# YcfA-like protein: how an antibody Fv meets its lysine-rich face

## The target surface

The antibody covers a face of the YcfA-like protein built mostly from neighbouring strands and the loops beside them. Lysines dominate it, with a few greasy side chains and one acid among them.

Target sequence: MGSKYPVLTPEEIIKLLEKFGFEKVSQKGSHVKYKKIGNPSRIVIIPMHKEIAKGTFKSILEQASIKLDDFLAQL

The positive charge comes from K24, K28, K33 and K35. V25, I37, I43 and I45 are the greasy spots, and E23 is the acid. S26, Q27, H31 and S41 add polar groups. Acids, hydrogen-bonding side chains and well-placed hydrophobic ones could therefore all find partners here.

The binder is an Fv, a paired VH and VL. Its residues carry the prefixes H: and L:, numbered sequentially along each chain; residues without a prefix belong to the target. Both the structures and the verdicts on binding were computed, not measured.

Starting design, VH then VL: VH: QVQLQQSGPEVVKPGASVKMSCKASGYTFTSYAMHWVRQKPGQGLDWIGYINIEKNLIDYDEKFKGKATLTSDTSTSTAYMELSSLRSEDTAVYYCARAGDDDDLLGYLAYWGQGTLVTVSS VL: DIVMTQSPDSLAVSLGERVTMNCKSSQSLLHEGMEDSYLAWYQQKPGQSPKLLIYWTSTRASGVPDRFSGSGSGTDFTLTISSVQAEDVAVYYCQQYLLNPTFGGGTKLEIK

A model of the two together, with the target as the first chain:
Amino acid sequence: MGSKYPVLTPEEIIKLLEKFGFEKVSQKGSHVKYKKIGNPSRIVIIPMHKEIAKGTFKSILEQASIKLDDFLAQL
Amino acid sequence: QVQLQQSGPEVVKPGASVKMSCKASGYTFTSYAMHWVRQKPGQGLDWIGYINIEKNLIDYDEKFKGKATLTSDTSTSTAYMELSSLRSEDTAVYYCARAGDDDDLLGYLAYWGQGTLVTVSS
Amino acid sequence: DIVMTQSPDSLAVSLGERVTMNCKSSQSLLHEGMEDSYLAWYQQKPGQSPKLLIYWTSTRASGVPDRFSGSGSGTDFTLTISSVQAEDVAVYYCQQYLLNPTFGGGTKLEIK
Repeated sequence: MGSKYPVLTPEEIIKLLEKFGFEKVSQKGSHVKYKKIGNPSRIVIIPMHKEIAKGTFKSILEQASIKLDDFLAQL
Repeated sequence: QVQLQQSGPEVVKPGASVKMSCKASGYTFTSYAMHWVRQKPGQGLDWIGYINIEKNLIDYDEKFKGKATLTSDTSTSTAYMELSSLRSEDTAVYYCARAGDDDDLLGYLAYWGQGTLVTVSS
Repeated sequence: DIVMTQSPDSLAVSLGERVTMNCKSSQSLLHEGMEDSYLAWYQQKPGQSPKLLIYWTSTRASGVPDRFSGSGSGTDFTLTISSVQAEDVAVYYCQQYLLNPTFGGGTKLEIK
């Protein structure tokens, strides 16, 4: 389980989120918000660090309601 | 100066629809989201939804889906909200409010219209 | 789905007194990179529209008197008025903007 979370850049995660229908809605400092309108709408917050820690990546997928395997299939 | 001028009060019967306007001036209309907020008499503030005017993307709080419809007209710098199937509990003041920063479509609400009173009476 | 809870519901104070009012969120509003939180405060005087007082927890909006200050982090936030004036009679609302906005129920301030 934990070994399945690759180290990705925020730009890589954003490109993948965009394939799932997320769009940028705000930015403050090093953090950006992406939103997918739906029922319910989903909001994820991405820190724009050089690398995204595994725990942060997991949290992003939980906020987005996207399964890891489905997300990685879009690489 | 940023100004949001809302349309005048409405008195309507149950079952009717009403469309109110919010005319913006003093800024680039398409650069900021427009939010709408309800306040029932003597009560607090309920967020209704927003419109991303540049992309015409709209989101609603769940309880206003099917009740409120947000649109905009960039040629007149005017945002609109239509409320449908009005009932007495929809009697409230309805505000438009602009987001605080450009490119920050979802955030704090820096500028508010004067409100539009909608009274639904039988 | 972030619930904002304000306390007290109302309070009455004498002119010149220091007032605090509280706002709690059901989940953290922290912006980790800046150690600020996605929280704003609004003032609504009788018969008027809400007016932005404070955003990012502690940043005063333009034209807001220095007697208004915000503090807190994460889930617990405070609005303070250092010396209450007659024109401060209003309802005060907190609002989160981490997700789709939600407001607290308000704190009504009155002068004795």

Each step below was compared with the running best, the design that later changes were built on.

## CDR-H1, CDR-H2 and the V25 patch

**Step 1: H:Y50R + L:G33K.** H:Y50 sits in CDR-H2 and L:G33 in CDR-L1. The starting design had no reliably modelled pose, so the old contacts of both were unknown. Model output for the pair was impaired binding to the target, and the starting design stayed the running best. The new residues could not be placed reliably either. Both changes added positive charge, which may suit a lysine-rich face poorly, but no contacts back that up.

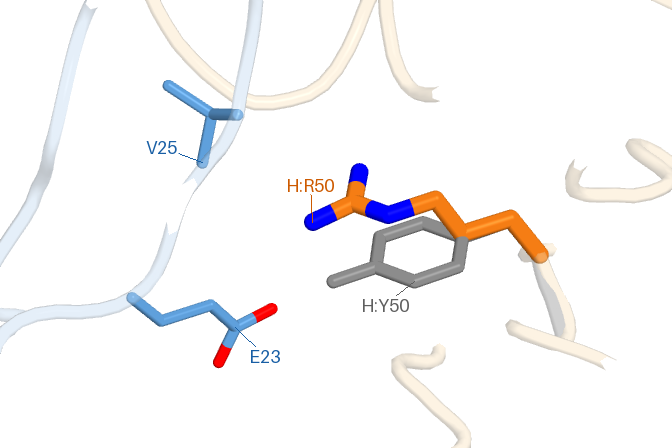
Close-up of H:Y50R, the old binder laid onto the new pose, with the old side chain gray, the new one orange and target residues E23 and V25 blue. In every panel, a dashed line is a polar contact in that particular model; some don't hold up in repeat predictions, and the text doesn't count them.

**Step 2: H:A33F.** This CDR-H1 position held a small alanine, again with no dependable contacts. The H:A33F variant was a keeper, predicted to bind the target better, and it became the running best. H:F33 now packed against V25. A likely reason is that the large aromatic ring offers V25 far more greasy surface than a methyl group can.

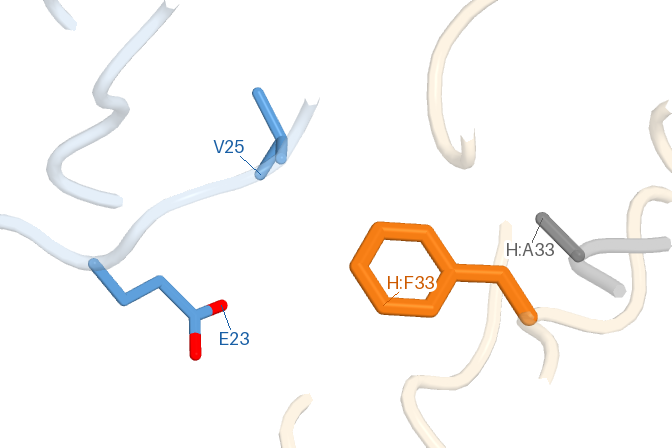
Close-up of H:A33F, with target residues E23 and V25.

**Step 3: H:L106V + L:N100S.** H:L106, in CDR-H3, packed on V25 and shared a backbone-to-backbone hydrogen bond with it. L:N100, in CDR-L3, hydrogen-bonded to K35. The predicted affinity of the pair trailed that of the running best, which was kept. H:V106 held both V25 contacts, but L:S100 made only slight contact with K35 and I43, and H:Y50 lost its hydrogen bond to K35. Weaker polar contact at K35 may explain the loss, though the two changes were not separated.

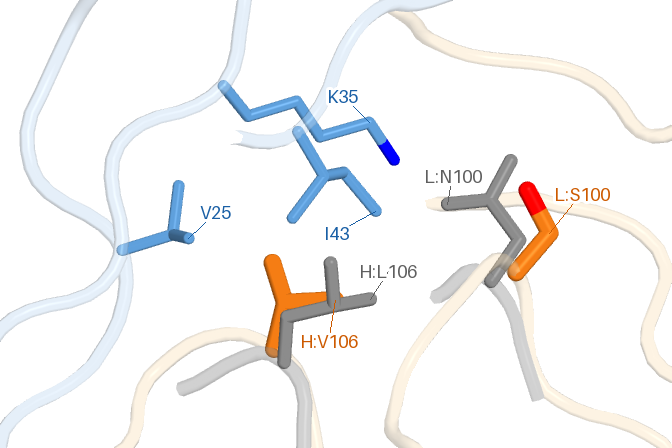
Close-up of H:L106V and L:N100S, with target residues V25, K35 and I43.

## The E23 edge and CDR-L1

**Step 4: H:N52Y + H:L57Y.** Both residues lie in CDR-H2. H:N52 hydrogen-bonded to E23, while H:L57 only grazed E23 and I37. Binding was predicted to be far worse than the running best, so neither change was carried forward. The variant had no trustworthy pose, so its new contacts are unknown. Losing the small polar partner of E23 may have hurt, but the pair leaves that open.

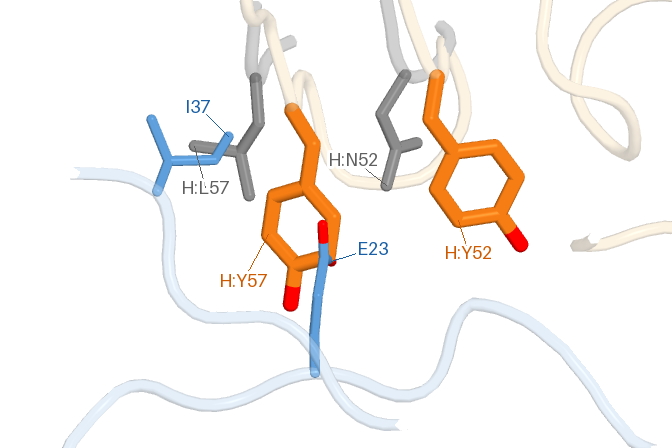
Close-up of H:L57Y and H:N52Y, the variant laid onto the earlier design's pose, with target residues E23 and I37.

**Step 5: H:L57R.** The same leucine, with its slight contact to E23 and I37, was changed alone. The prediction was no gain and no loss, and the running best kept its leucine. H:R57 formed a salt bridge with E23, and the backbone of L:E32 gained a hydrogen bond to H31. Opposite charges make the salt bridge sensible, yet the contacts don't show why it brought no predicted benefit.

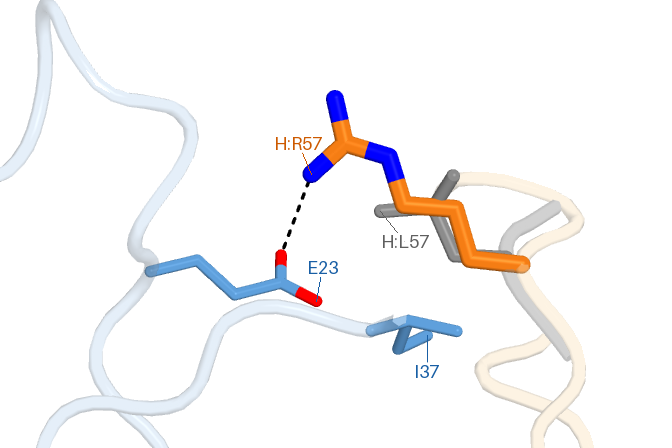
Close-up of H:L57R, with target residues E23 and I37.

**Step 6: L:G33H.** L:G33, in CDR-L1, made only a glancing contact with H31. Binding to the target was examined for L:G33H, and the predicted result was a gain over the running best, so the histidine was carried forward. L:H33 itself still only grazed H31. Its neighbours changed more: L:H31 packed on I45, L:M34 packed on H31, and the backbone of L:E32 hydrogen-bonded to H31. The benefit may therefore have come through the rest of the loop.

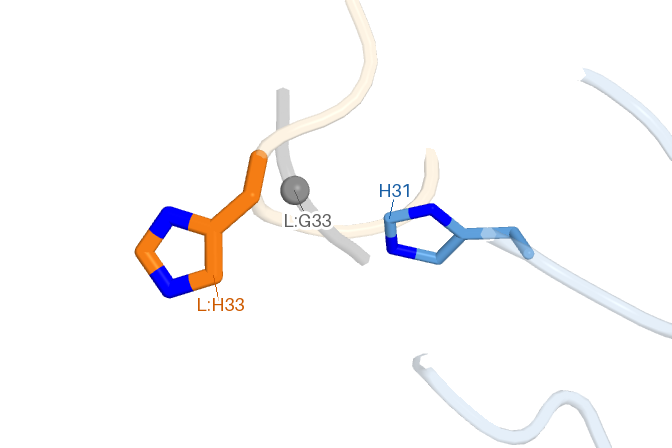
Close-up of L:G33H, with target residue H31.

## CDR-H3 along the strand

**Step 7: H:L106W.** H:L106 still packed on V25 and shared a backbone-to-backbone hydrogen bond with it. The computed affinity with tryptophan trailed that of the running best, and leucine stayed. H:W106 kept both contacts and also packed on K33 and I43. In CDR-L1, L:H31 hydrogen-bonded to Q63, L:E32 to S59, and the backbone of L:H33 to H31. Against that, H:K55 lost its salt bridge with E23, and the L:E32 backbone lost its bond to H31. The broken charge pair at E23 may have outweighed the added packing.

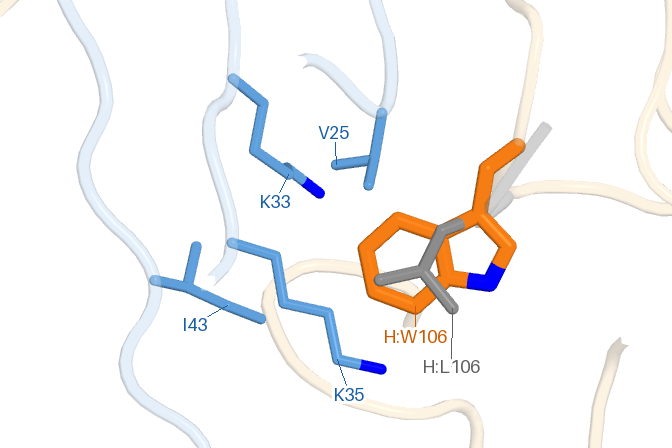
Close-up of H:L106W, with target residues V25, K33, K35 and I43.

**Step 8: H:L105F + L:N100L.** H:L105 shared a backbone-to-backbone hydrogen bond with V25, and L:N100 hydrogen-bonded to K35. Model output for the pair was strongly impaired binding, and the running best stood. H:F105 kept its backbone bond and added packing on V25, while H:D103 gained a salt bridge with K24. L:L100 packed on K35 but could not replace the hydrogen bond. Leucine's lack of polarity beside a lysine is a plausible cause, though H:L105F could also have contributed.

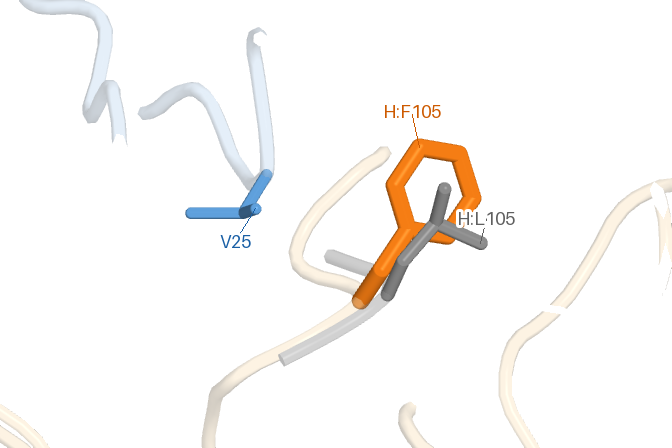
Close-up of H:L105F, with target residue V25.

**Step 9: H:D103E + L:L98F.** H:D103 shared a backbone-to-backbone hydrogen bond with Q27, and the backbone of L:L98 bonded to K33. The pair was predicted to reach parity with the running best and was not carried forward. Both backbone bonds survived. H:Y50 now hydrogen-bonded to and packed on E23, and H:L57 packed there too. H:K55 lost its salt bridge with E23, and H:D59 lost its packing on K35 and its hydrogen bond to S41. These gains and losses may roughly have cancelled.

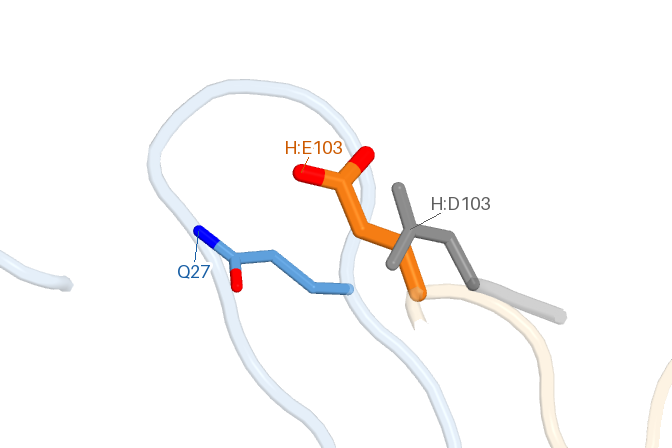
Close-up of H:D103E, with target residue Q27.

## K35, V25 and the loops around them

**Step 10: H:Y50D + H:L105V.** H:Y50 hydrogen-bonded to K35 and packed on it, and H:L105 had its backbone-to-backbone bond with V25. The variant was a drop, predicted to bind the target worse, and the running best was unchanged. H:D50 formed a salt bridge with K35, H:V105 packed on V25 without the backbone bond, and H:D104 packed on S26. H:N52 lost its hydrogen bond to E23. One new charge pair may not have repaid the lost hydrogen bonds.

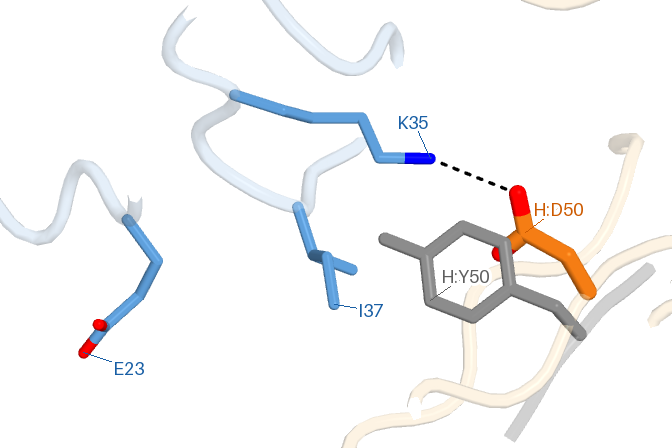
Close-up of H:Y50D, with target residues E23, K35 and I37.

**Step 11: H:L105M + L:H33L.** H:L105 was again bonded to V25 through the backbone, and L:H33 grazed H31. The affinity was predicted to equal that of the running best, which was retained. H:M105 kept the backbone bond and packed on K24 and V25. L:L33 packed on I45 and T56, and its backbone bonded to H31. L:H31 gained a hydrogen bond to Q63 and L:E32 one to S59, but the L:E32 backbone lost its bond to H31, and H:D59 no longer packed on K35. Methionine is also greasy and flexible, which may be why it was tolerated.

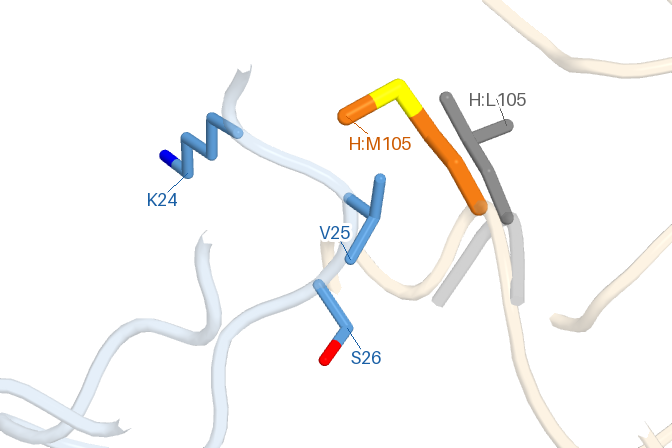
Close-up of H:L105M, with target residues K24, V25 and S26.

**Step 12: H:L105P + H:L106S.** Both leucines shared backbone-to-backbone hydrogen bonds with V25, and H:L106 also packed on it. Binding was predicted to be far worse than with the running best, and both changes were dropped. H:P105 was left with slight contact to V25 and S26, and H:S106 with slight contact to S26. Proline restricts the backbone and serine is small and polar, so either could have weakened this stretch.

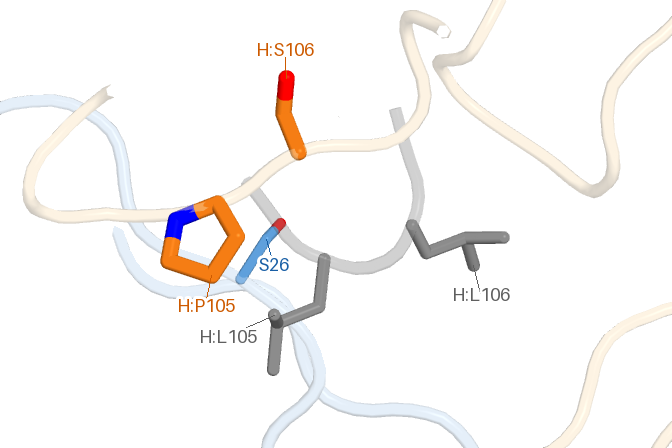
Close-up of H:L106S and H:L105P, the old binder laid onto the new pose, with target residue S26.

**Step 13: H:F33D + L:L99F.** H:F33 packed on V25, and L:L99, in CDR-L3, packed on I43. The predicted affinity trailed that of the running best by a wide margin, so both old residues stayed. Neither new side chain could be placed with confidence. An acid is a poor substitute for an aromatic ring beside V25, which probably mattered, but the share due to L:L99F is unknown.

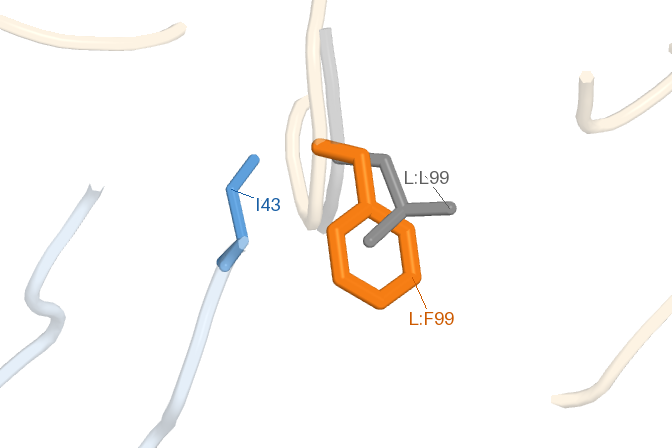
Close-up of L:L99F, the variant laid onto the earlier design's pose, with target residue I43.

**Step 14: H:D59E.** This CDR-H2 aspartate formed a salt bridge with K35, packed on K35 and I37, and hydrogen-bonded to S41. Model output for the single change was impaired binding, and aspartate was kept. H:E59 held the salt bridge, the I37 packing and the S41 bond, but not the packing on K35. Hydrogen bonds from H:Y50 to K35, from H:N52 to E23 and from the L:E32 backbone to H31 also disappeared. The charge was the same, so glutamate's extra length may have disturbed the neighbours.

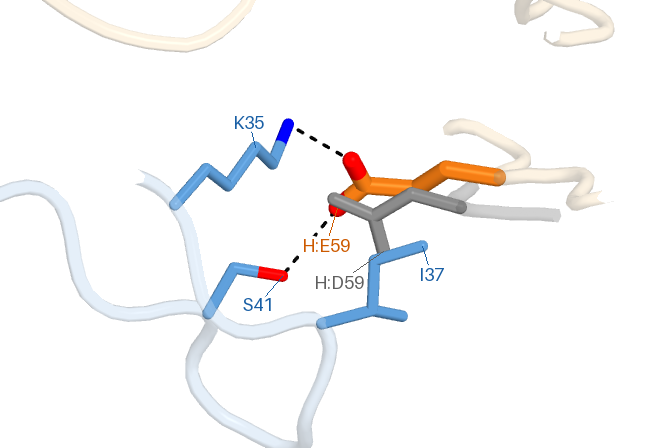
Close-up of H:D59E, with target residues K35, I37 and S41.

## Where CDR-H3 and CDR-L3 meet the lysines

**Step 15: H:L106W + L:Y97D.** H:L106 packed on V25 and shared its backbone bond, while the backbone of L:Y97 hydrogen-bonded to K33. The pair was a keeper, predicted to bind better, and became the running best. L:D97 kept the backbone bond and added a salt bridge with K33. H:W106 packed on V25 and S26 but lost its backbone bond, as did H:L105. H:D103 gained a salt bridge with K24 and packing on Q27, and H:Y50 packed on I37. The backbone bonds of L:E32 to H31 and L:L98 to K33 were lost. H:L106W alone had been predicted worse on this same background, so L:Y97D probably supplied the benefit, alone or in combination, by placing an acid near a lysine.

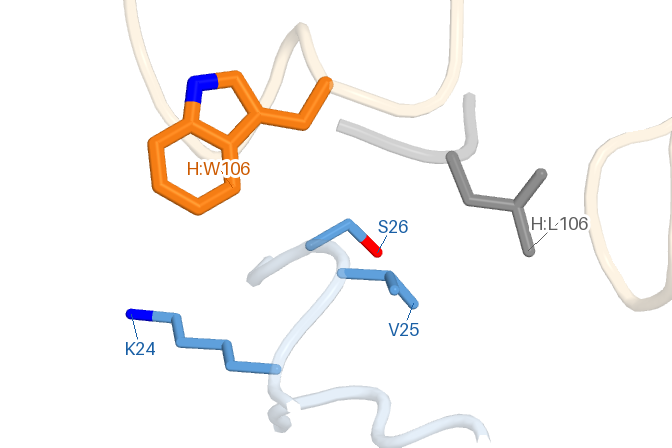
Close-up of H:L106W, the old binder laid onto the new pose, with target residues K24, V25 and S26.

**Step 16: H:Y108F + L:L99Q.** H:Y108, in CDR-H3, had no steady contact with the target, and L:L99 packed on I43. Binding was examined for the pair, and the result was a predicted gain over the running best, so both changes were carried forward. H:F108 still had no steady contact, and L:Q99 still packed on I43. The contacts don't explain the gain or show which change produced it.

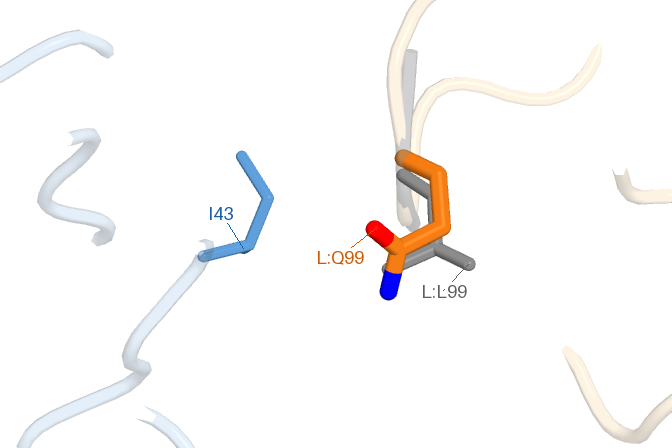
Close-up of L:L99Q, with target residue I43.

**Step 17: H:Y50L.** H:Y50 hydrogen-bonded to K35 and packed on K35 and I37. Leucine was predicted to give neither gain nor loss, and tyrosine stayed in the running best. H:L50 made only slight contact with K35 and I37, while H:F33 packed on E23 and H:L57 on I37. That extra packing may have offset the lost hydrogen bond.

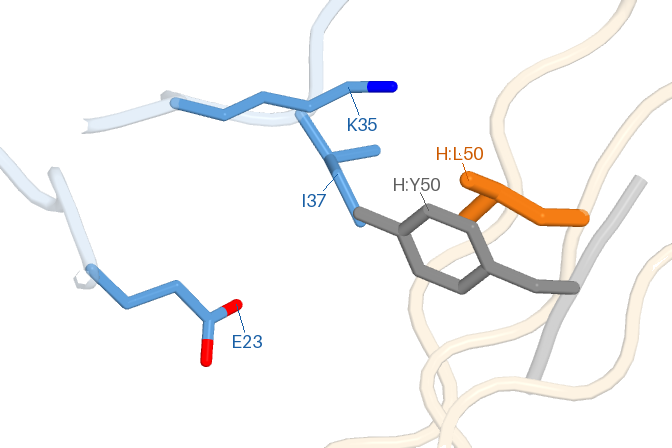
Close-up of H:Y50L, with target residues E23, K35 and I37.

**Step 18: H:Y50R + H:D104E.** H:Y50 had the same K35 and I37 contacts, and H:D104 shared a backbone-to-backbone hydrogen bond with Q27. The predicted affinity fell far below that of the running best, and neither change was kept. H:R50 packed on V25 but put a positive charge close to K35. H:E104 packed on K28, formed a salt bridge with it and hydrogen-bonded to the backbone of G29. The L:L98 backbone regained its bond to K33, but H:K55 lost its salt bridge with E23, H:D59 its bond to S41, and H:D103 its packing on K24. Repulsion between H:R50 and K35 is a likely contributor.

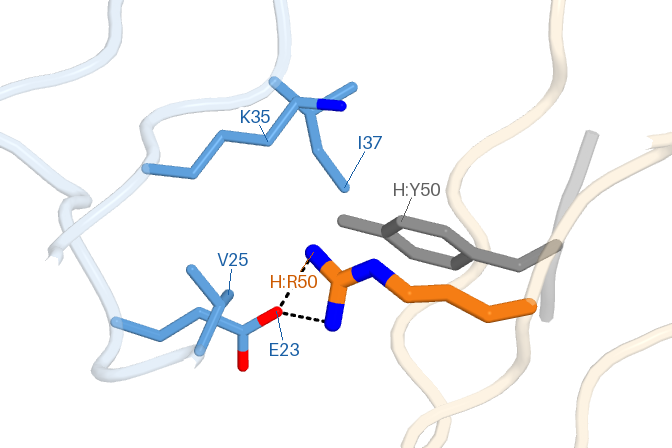
Close-up of H:Y50R, with target residues E23, V25, K35 and I37.

## The resulting interface

The overall best was the design from step 16. It carries H:A33F, H:L106W, H:Y108F, L:G33H, L:Y97D and L:L99Q, and was predicted to bind far better than the starting design. Unlike the start, it has a confidently modelled interface.

Final design, VH then VL: VH: QVQLQQSGPEVVKPGASVKMSCKASGYTFTSYFMHWVRQKPGQGLDWIGYINIEKNLIDYDEKFKGKATLTSDTSTSTAYMELSSLRSEDTAVYYCARAGDDDDLWGFLAYWGQGTLVTVSS VL: DIVMTQSPDSLAVSLGERVTMNCKSSQSLLHEHMEDSYLAWYQQKPGQSPKLLIYWTSTRASGVPDRFSGSGSGTDFTLTISSVQAEDVAVYYCQQDLQNPTFGGGTKLEIK

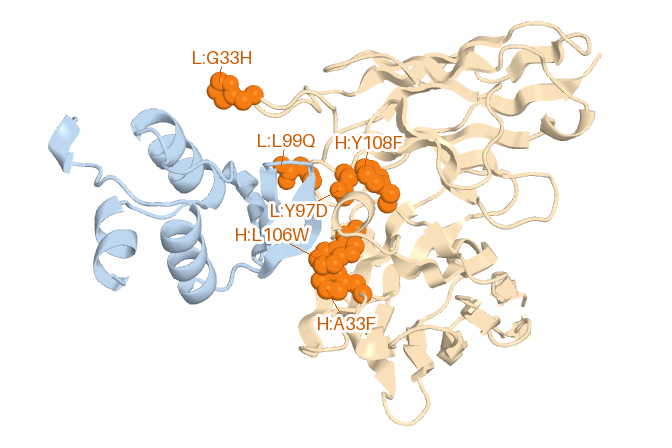
The whole final complex, with the target pale blue, the binder pale orange and the side chains that differ from the start shown as orange spheres.

## What this target wants from a binder

The predictions favor acids facing the lysines. H:D59 pairs with K35, L:D97 with K33, H:D103 with K24 and L:D36 with K28, although L:D36 was never varied. Placement matters as well as charge: lengthening H:D59 to glutamate was predicted to hurt, while H:D103E, tested with L:L98F, made little difference.

K35 also appears to favor polar company. Both replacements of L:N100 lowered predicted binding, though each came with another change. At H:50, tyrosine and leucine scored alike, aspartate came out worse alongside H:L105V, and arginine did worse in both of its pairings. Extra positive charge there is best avoided.

E23 is met by H:N52 and H:K55. Keeping the asparagine looks prudent, since the only variant to replace it fared far worse, but H:L57Y changed with it. A further positive charge at H:57 brought no predicted gain.

Near V25, the predictions favor an aromatic side chain at H:33 and a large hydrophobic one at H:106. Tryptophan at H:106 paid off only together with L:Y97D. H:105 accepted methionine in a paired test, while proline there, combined with serine at H:106, was among the changes to avoid.

In CDR-L1, histidine at L:33 improved on glycine, and leucine, tested with H:L105M, roughly matched it. Beside I43, glutamine at L:99 is a reasonable choice, but its own contribution remains unresolved.